# Tuning a minibinder against a VRR-NUC domain protein

An arginine stands out on this binding site, its long, charged side chain rising from a helix beside a patch of methionines and leucines. The target is a VRR-NUC domain-containing protein from Streptosporangiaceae, and the sequence used here may be just one domain of it.

Target: MANLLEVMTARLASMDEQARKKLIRTMKEADLRDLHIKPRAKALGWLLYWTWNSRNSPAGFPDIILLHPITGAHVVRELKMYGKKPRPDQQAWLDAYALAGVDAGVWTPEHLFNGEIDRIMTEGARRQPHGG

The binder is a helical miniprotein of 85 residues.

Starting design: SSRKKMRKLAKKITKILIKMGNDPKAFLKALRKMKKLEKLIERDGDEEYAKVLNSALEEAAVPIDNPEEREKRGEKIFKLIDKVN

A model of the two together, with the target as the first chain:
Amino acid sequence: MANLLEVMTARLASMDEQARKKLIRTMKEADLRDLHIKPRAKALGWLLYWTWNSRNSPAGFPDIILLHPITGAHVVRELKMYGKKPRPDQQAWLDAYALAGVDAGVWTPEHLFNGEIDRIMTEGARRQPHGG
Amino acid sequence: SSRKKMRKLAKKITKILIKMGNDPKAFLKALRKMKKLEKLIERDGDEEYAKVLNSALEEAAVPIDNPEEREKRGEKIFKLIDKVN
């Protein structure tokens, strides 16, 4: 199942511009998290925390925490779908993480299709490899 | 039963995969349902049935350009999903 999902997700990311525009308008946060970020985190060796239920989390806490146990890379992201921006409390958390030196920001469906999610996760996994 | 839920979902995924062509919304629906099925498989731990479902869905994902062959493939895949040992 994991291999098939990965192959099918790659087809999603390679769709033409017209198909991408339709997908950007219809994707949900769970799509970005479950179909791409989680499989990529597993494949690249990231520890991943995601907010299961925002109603039970402190106001505005980010959706995604990525921490690489080998390289020490630390990425924090709020997930936003089409036409949405972080609320003030969400932005306050991102700003505080950025002040602390963490790579904090927003991921949208556009970041899936322009390769930015993949670039950040791949580069973070390769920063300080522990080679043999 | 857990197999009943997994079987029903796998049949829904198969219908979408067989008919979707290049439709991006249908493709996304299939992916969402495949993720749900993955969770059911992990929770249930039925490795034998998980192998059956994985093989069936891999076949369903192969592109088919002939309408009659598409229908036959779908019927074959449904039989695989219904096979219980």
């Amino acid at each position: 199942m994991a291999n098939l999902l990965e192959v099918m997700t790659a087809r999603l990311a390679s769709m033409d511009e017209q198909a991408r525009k339709k997908l950007i308008r219809t994707m949900k946060e769970a799509d970005l998290r479950d179909l791409h970020i989680k499989p990529r985190a597993k494949a690249l060796g990231w520890l991943l925390y995601w907010t299961w239920n925002s109603r039970n989390s402190p106001a505005g806490f980010p959706d995604i925490i990525l921490l690489h146990p080998i390289t020490g890379a630390h990425v924090v992201r709020e997930l936003k779908m089409y036409g949405k921006k972080p609320r003030p409390d969400q932005q306050a958390w991102l700003d505080a993480y950025a002040l602390a030196g963490v790579d904090a920001g927003v991921w949208t469906p556009e970041h899936l299709f322009n390769g930015e999610i993949d670039r950040i996760m791949t580069e973070g996994a390769r920063r300080q490899p522990h080679g043999g | 039963s857990s197999r009943k839920k997994m079987r029903k979902l796998a049949k829904k995924i198969t219908k979408i995969l067989i008919k979707m062509g290049n439709d991006p919304k249908a493709f996304l629906k299939a992916l969402r349902k495949m993720k749900k099925l993955e969770k059911l498989i992990e929770r249930d731990g039925d490795e034998e049935y998980a192998k059956v479902l994985n093989s069936a869905l891999e076949e369903a994902a192969v592109p088919i350009d002939n309408p009659e062959e598409r229908e036959k493939r779908g019927e074959k895949i449904f039989k695989l999903i219904d096979k219980v040992n």

That arginine is R11. At the outset, the binder's second helix lies across the hydrophobic patch next to it, covering target L4, M8, L12, M15 and L23, while its third helix meets the target's N-terminus. Each mutant is made from the best design so far, called the current lead, and compared with it. All structures and binding effects here are computed, and none is measured in a lab.

1. Q: What happens when F27M and E38K go into the binder's second helix? A: The pair is predicted to be neutral, so the starting design remains the current lead. Methionine keeps the phenylalanine's contacts with target R11, L12 and M15 but gives up M8, while lysine at 38 keeps target M1 and loses L5. Binder M20 and L31 pick up target M8 and L5 respectively, which may offset those losses.

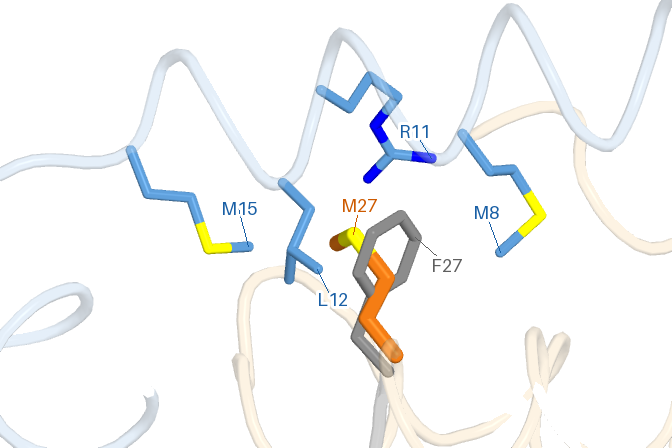
F27M near target M8, R11, L12 and M15, with the old side chain in gray, the new one in orange and target residues in blue. Only one of the repeated predictions is pictured each time, with dashes for its possible hydrogen bonds; some don't hold up in repeat predictions, and the text doesn't count them.

2. Q: What does K35Y do? A: Computed binding goes up, and this mutant becomes the current lead. Like the lysine before it, this helix 2 tyrosine rests against target D34 and L35, and it adds a hydrogen bond to target K38. A ring with a polar tip plausibly suits a spot where a leucine sits among charged residues.

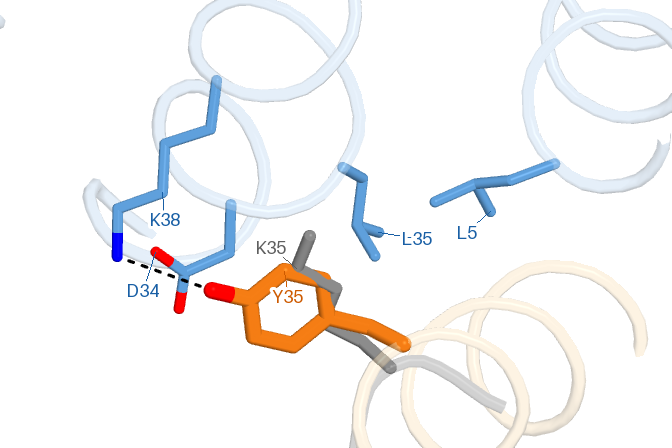
K35Y with target L5, D34, L35 and K38.

3. Q: How does the binder respond to F27D with Y35N? A: The modelled interface deteriorates. Aspartate at 27 forms a salt bridge with target R11 but no longer reaches M8 or L12. Asparagine at 35 holds only target L35, losing D34 and the bond to K38. The new charge pair seems a poor trade for two aromatic rings, though the blame cannot be divided between the mutations.

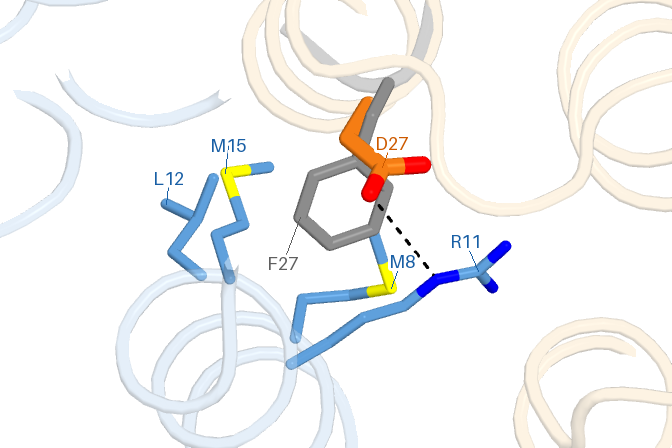
F27D with target M8, R11, L12 and M15.

4. Q: What is the effect of R32V, also on helix 2? A: It is predicted to be strongly deleterious. In the current lead, binder R32 makes a salt bridge with target D31, despite lying near the positively charged target K28. Valine cannot form that bridge, which may explain the drop, but the mutant's placement on the target is too uncertain to describe new contacts.

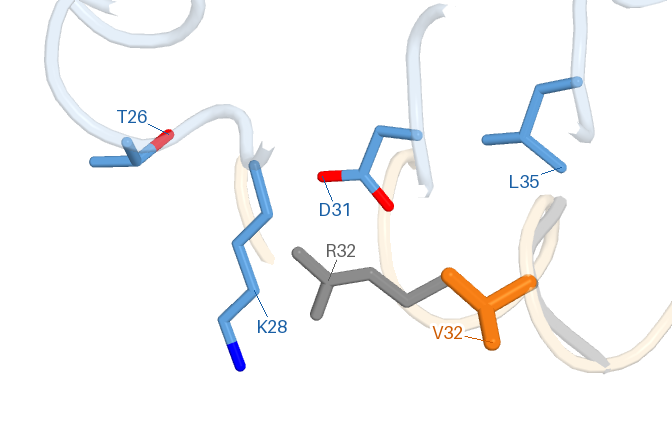
R32V laid onto the earlier design's pose, with target T26, K28, D31 and L35.

5. Q: How do L31V and Y35R fare together? A: Computed binding goes down. The shorter valine still touches target M8 and L35 but falls short of L12. Arginine at 35 exchanges the hydrogen bond to target K38 for a salt bridge with D34, and also comes close to the like charge of target R33. Thinner packing, repulsion or both could be responsible.

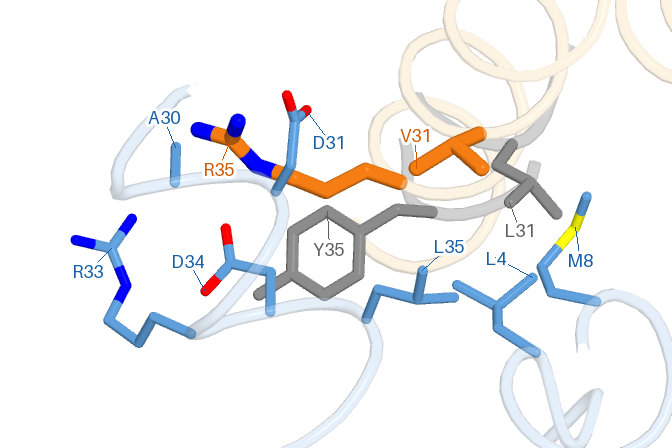
Y35R and L31V with target residues including M8, R33, D34 and L35.

6. Q: What about R32L? A: This mutation is predicted to impair binding, and the model again cannot place the binder reliably. Leucine favors helices more than valine does, perhaps one reason the penalty is smaller. Neither can pair with target D31, so both results suggest that the arginine's charge and reach matter.

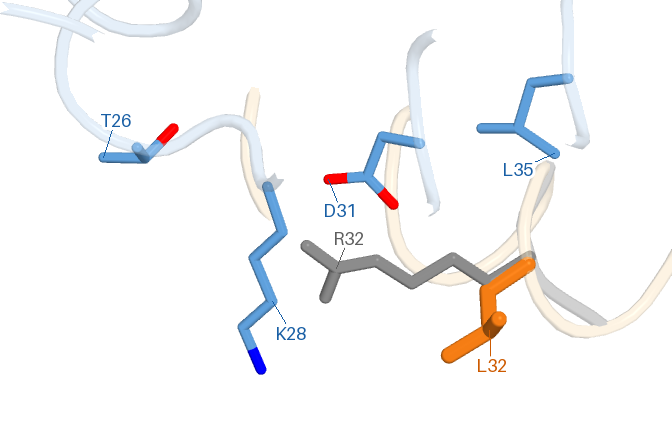
R32L superimposed on the earlier design's pose, beside target T26, K28, D31 and L35.

7. Q: What follows from I41V, farther along helix 2? A: The change is predicted to be deleterious. Isoleucine leans on target M1, whereas valine, one carbon smaller, makes no lasting contact with the target. That small hydrophobic contact appears to count in this pose.

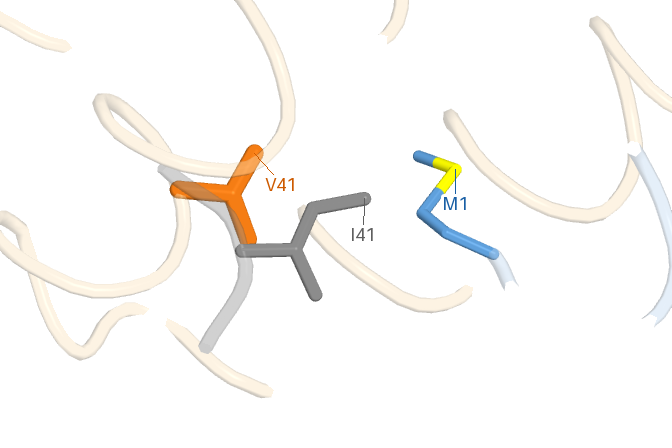
I41V with target M1.

8. Q: What do L17M in helix 1 and L57Y in helix 3 do? A: Computed binding is essentially unchanged, and neither is kept. Leucine at 57 only grazes target L4, while tyrosine settles against both M1 and L4. Position 17 loses its faint touch on target M8, and binder E38 gains target L5. These changes may cancel, or each may simply be small.

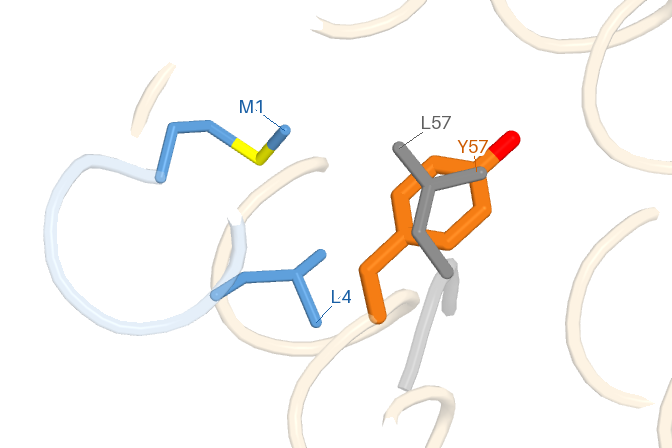
L57Y with target M1 and L4.

9. Q: What comes of combining Y35K with I41Y? A: Computed binding falls sharply. The first mutation removes the tyrosine that bonds to target K38, undoing the earlier gain, and the second puts a bulky ring where isoleucine meets target M1. No dependable pose emerges, so contacts cannot show how much the ring at 41 adds to the damage.

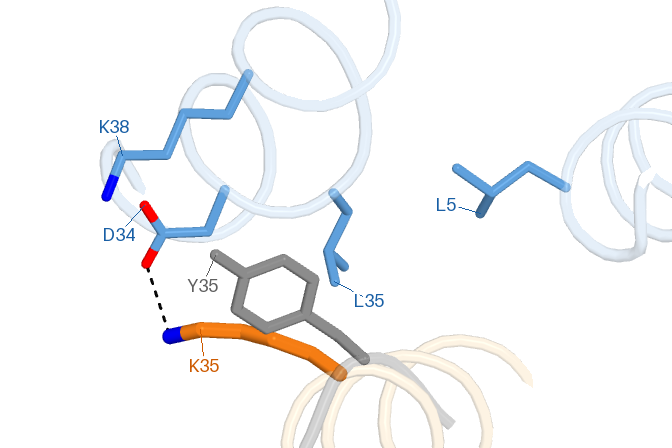
Y35K with target L5, D34, L35 and K38.

10. Q: How do E38Y and N54S affect the interface? A: They are predicted to impair binding. Position 38 moves its contact from target A2 to M1. On helix 3, serine loses the asparagine's hydrogen bond to the target M1 backbone and merely brushes M1 and L4. Binder F27 also parts from target R11, and binder Y35 loses its bond to target K38. New packing elsewhere apparently fails to compensate.

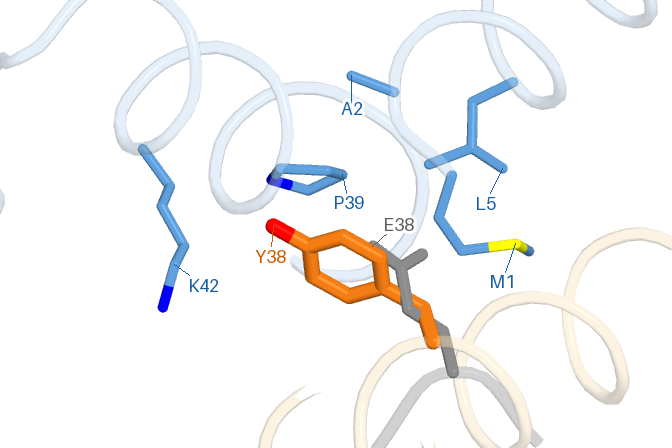
E38Y with target M1, A2, L5, P39 and K42.

11. Q: What happens with N54Q and L57F, both on helix 3? A: The modelled interface improves, and both join Y35 in the current lead. The longer glutamine lies against target N3 and bonds to its backbone instead of M1's. Phenylalanine turns a glancing touch on target L4 into packing against L4 and V7, a natural hydrophobic match. Elsewhere, the backbone of binder G21 bonds to target R11, binder N22 bonds to the target D16 backbone, and binder F27 reaches target F113, although helix 2 gives up some packing on target D31, D34 and L35. The gain may come partly from this wider resettling.

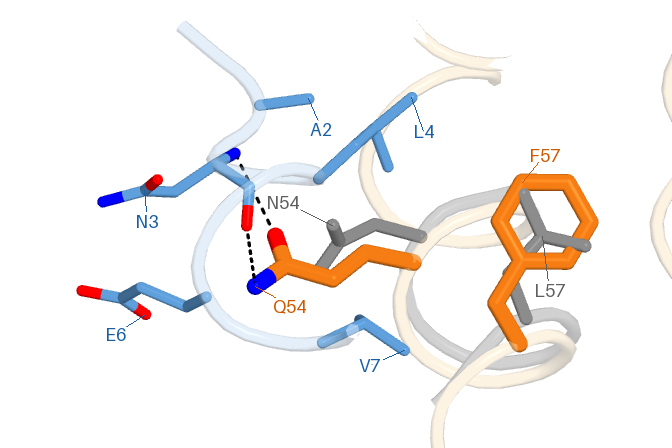
N54Q and L57F, with the old binder laid onto the new pose, near target A2, N3, L4, E6 and V7.

12. Q: What does the added hydroxyl of F27Y do? A: It is predicted to be strongly deleterious. Binder F27 now nestles among target M8, R11, L12, M15, L23 and F113, and tyrosine loses R11 and F113 from that set. Binder Y35 also loses the hydrogen bond it makes to target H36 in the current lead. The pocket probably accommodates polar groups poorly, which fits both the tolerated methionine mutant and the poorer aspartate one.

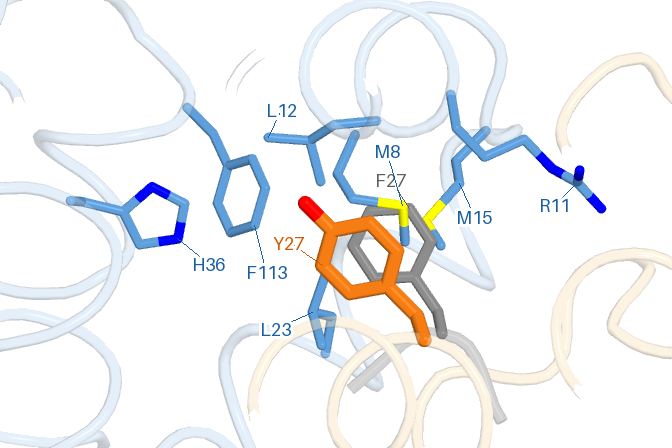
F27Y with target M8, R11, L12, M15, L23, H36 and F113.

13. Q: How does F57V fare? A: The modelled interface deteriorates severely. The ring's packing on target L4 and V7 disappears, and valine finds no stable contact in its place. Farther away, binder F27 and L31 lose target F113. This single mutation suggests that a large side chain at 57 helps seat the whole binder.

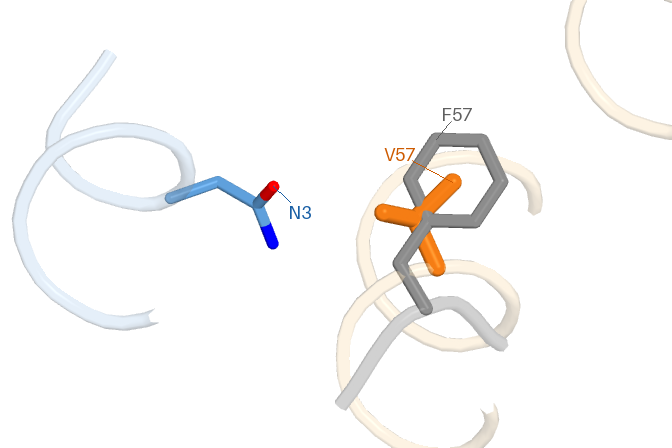
F57V, with the old binder laid onto the new pose, near target N3.

14. Q: What is the result of L37F with E58Q? A: Computed binding declines. Glutamine on helix 3 replaces a marginal contact with target V7 by a hydrogen bond to target E6, but phenylalanine on helix 2 loses the leucine's hold on target L4. The binder shifts, taking its F27 away from target M8 and L12. Disturbing that pocket likely costs more than the new bond returns.

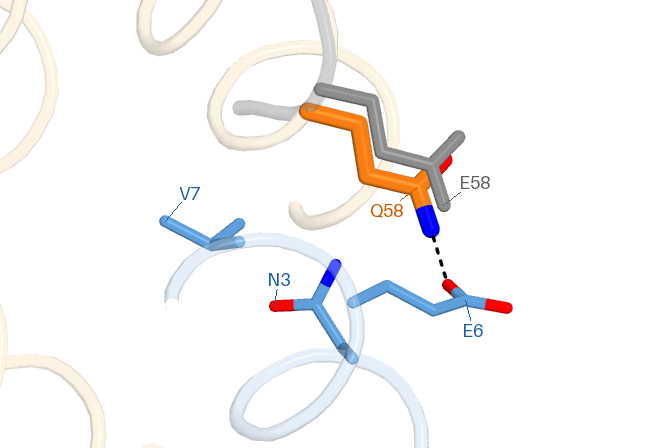
E58Q, with the old binder laid onto the new pose, near target N3, E6 and V7.

15. Q: What does A61E do on helix 3, next to target R11? A: It is predicted to impair binding greatly. Glutamate keeps the alanine's backbone hydrogen bond to R11 and lies against the arginine, but forms no salt bridge. Meanwhile the binder's loop lets go: M20 and G21 lose target R11, and N22 loses its bond to target D16. The larger side chain may crowd the loop out.

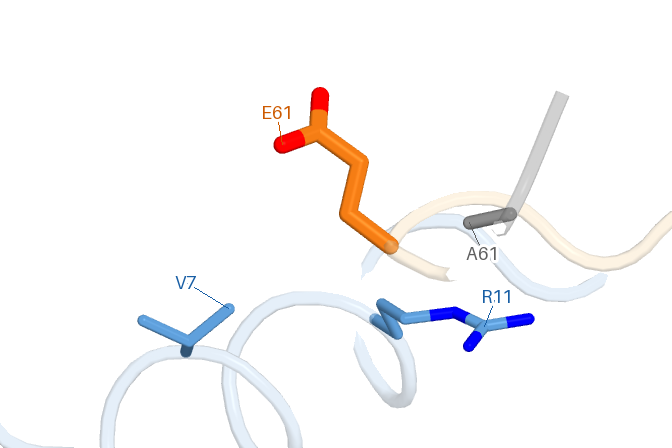
A61E with target V7 and R11.

16. Q: How do Y35H and E71K play out? A: The pair is predicted to be deleterious. Histidine touches and hydrogen-bonds to target D34, abandoning the tyrosine's contacts with target L35 and H36. Binder E38 also loses a salt bridge to target R40. Position 71, on helix 4, has no persistent target contact either way, so the histidine is the likelier cause, though it is not tested alone.

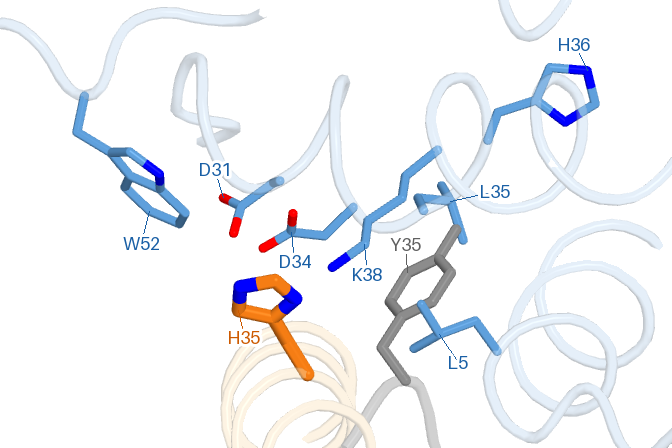
Y35H with target residues including D31, D34, L35, H36 and K38.

17. Q: What happens with M20I in the loop and R70N in helix 4? A: They are predicted to be beneficial, and both enter the current lead. Isoleucine lies against target R11 as methionine does, and nearby binder N22 gains packing on target D16. Neither residue at 70 engages the target steadily. The branched isoleucine might firm up the loop, but the contacts do not clearly explain the gain or show which mutation earns it.

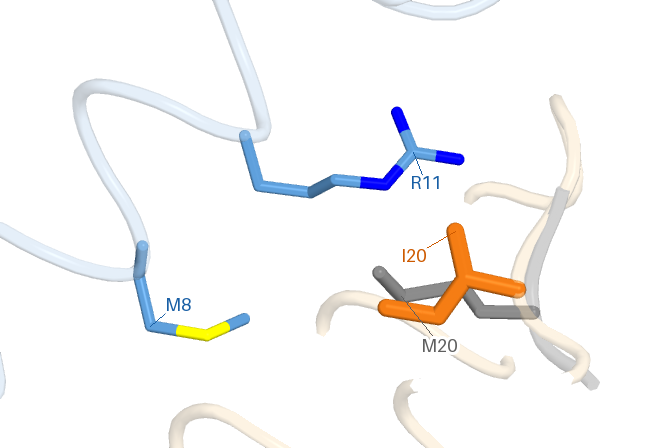
M20I with target M8 and R11.

The best design overall carries M20I, K35Y, N54Q, L57F and R70N. It is predicted to bind far better than the starting design, and its interface is modelled with confidence.

Final design: SSRKKMRKLAKKITKILIKIGNDPKAFLKALRKMYKLEKLIERDGDEEYAKVLQSAFEEAAVPIDNPEENEKRGEKIFKLIDKVN

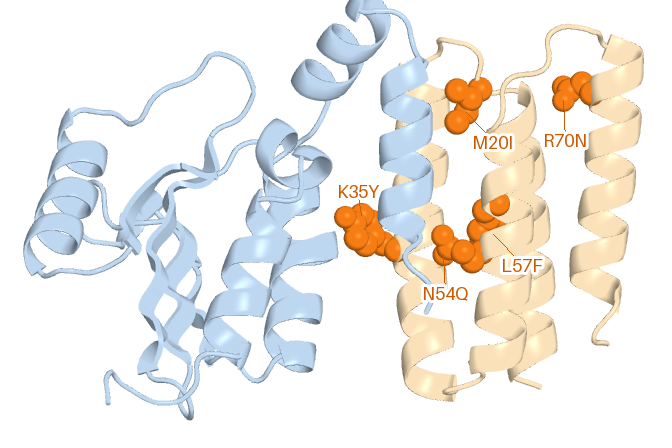
The final complex, with the target in pale blue, the binder in pale orange and side chains that differ from the start as orange spheres.

## What this target wants from a binder

The predictions favor a hydrophobic center built on two binder phenylalanines. F27 fills the pocket formed by target M8, R11, L12, M15, L23 and F113, while F57 covers target L4 and V7. Binder P24, L28, L31, M34 and L37 supply the surrounding nonpolar packing.

At the edges, they favor well-placed polar groups: arginine at 32 to pair with target D31, and tyrosine at 35 to lie on target L35 and bond to H36. Glutamine at 54 reaches the target N3 backbone, though its benefit is seen only alongside F57. Around target R11, the preferred arrangement is a small alanine at 61 and a close-fitting loop, with a hydrophobic residue at 20, the G21 backbone bonded to the arginine and N22 bonded to target D16.

The changes to avoid, by these predictions, are a polar group at 27, an aliphatic replacement at 32, a small side chain at 57 and glutamate at 61. Shortening I41 is also unfavorable in the pose where it is tested, as is every mutant that replaces Y35. A new salt bridge or hydrogen bond is not expected to pay off here when it comes at the expense of the central hydrophobic packing.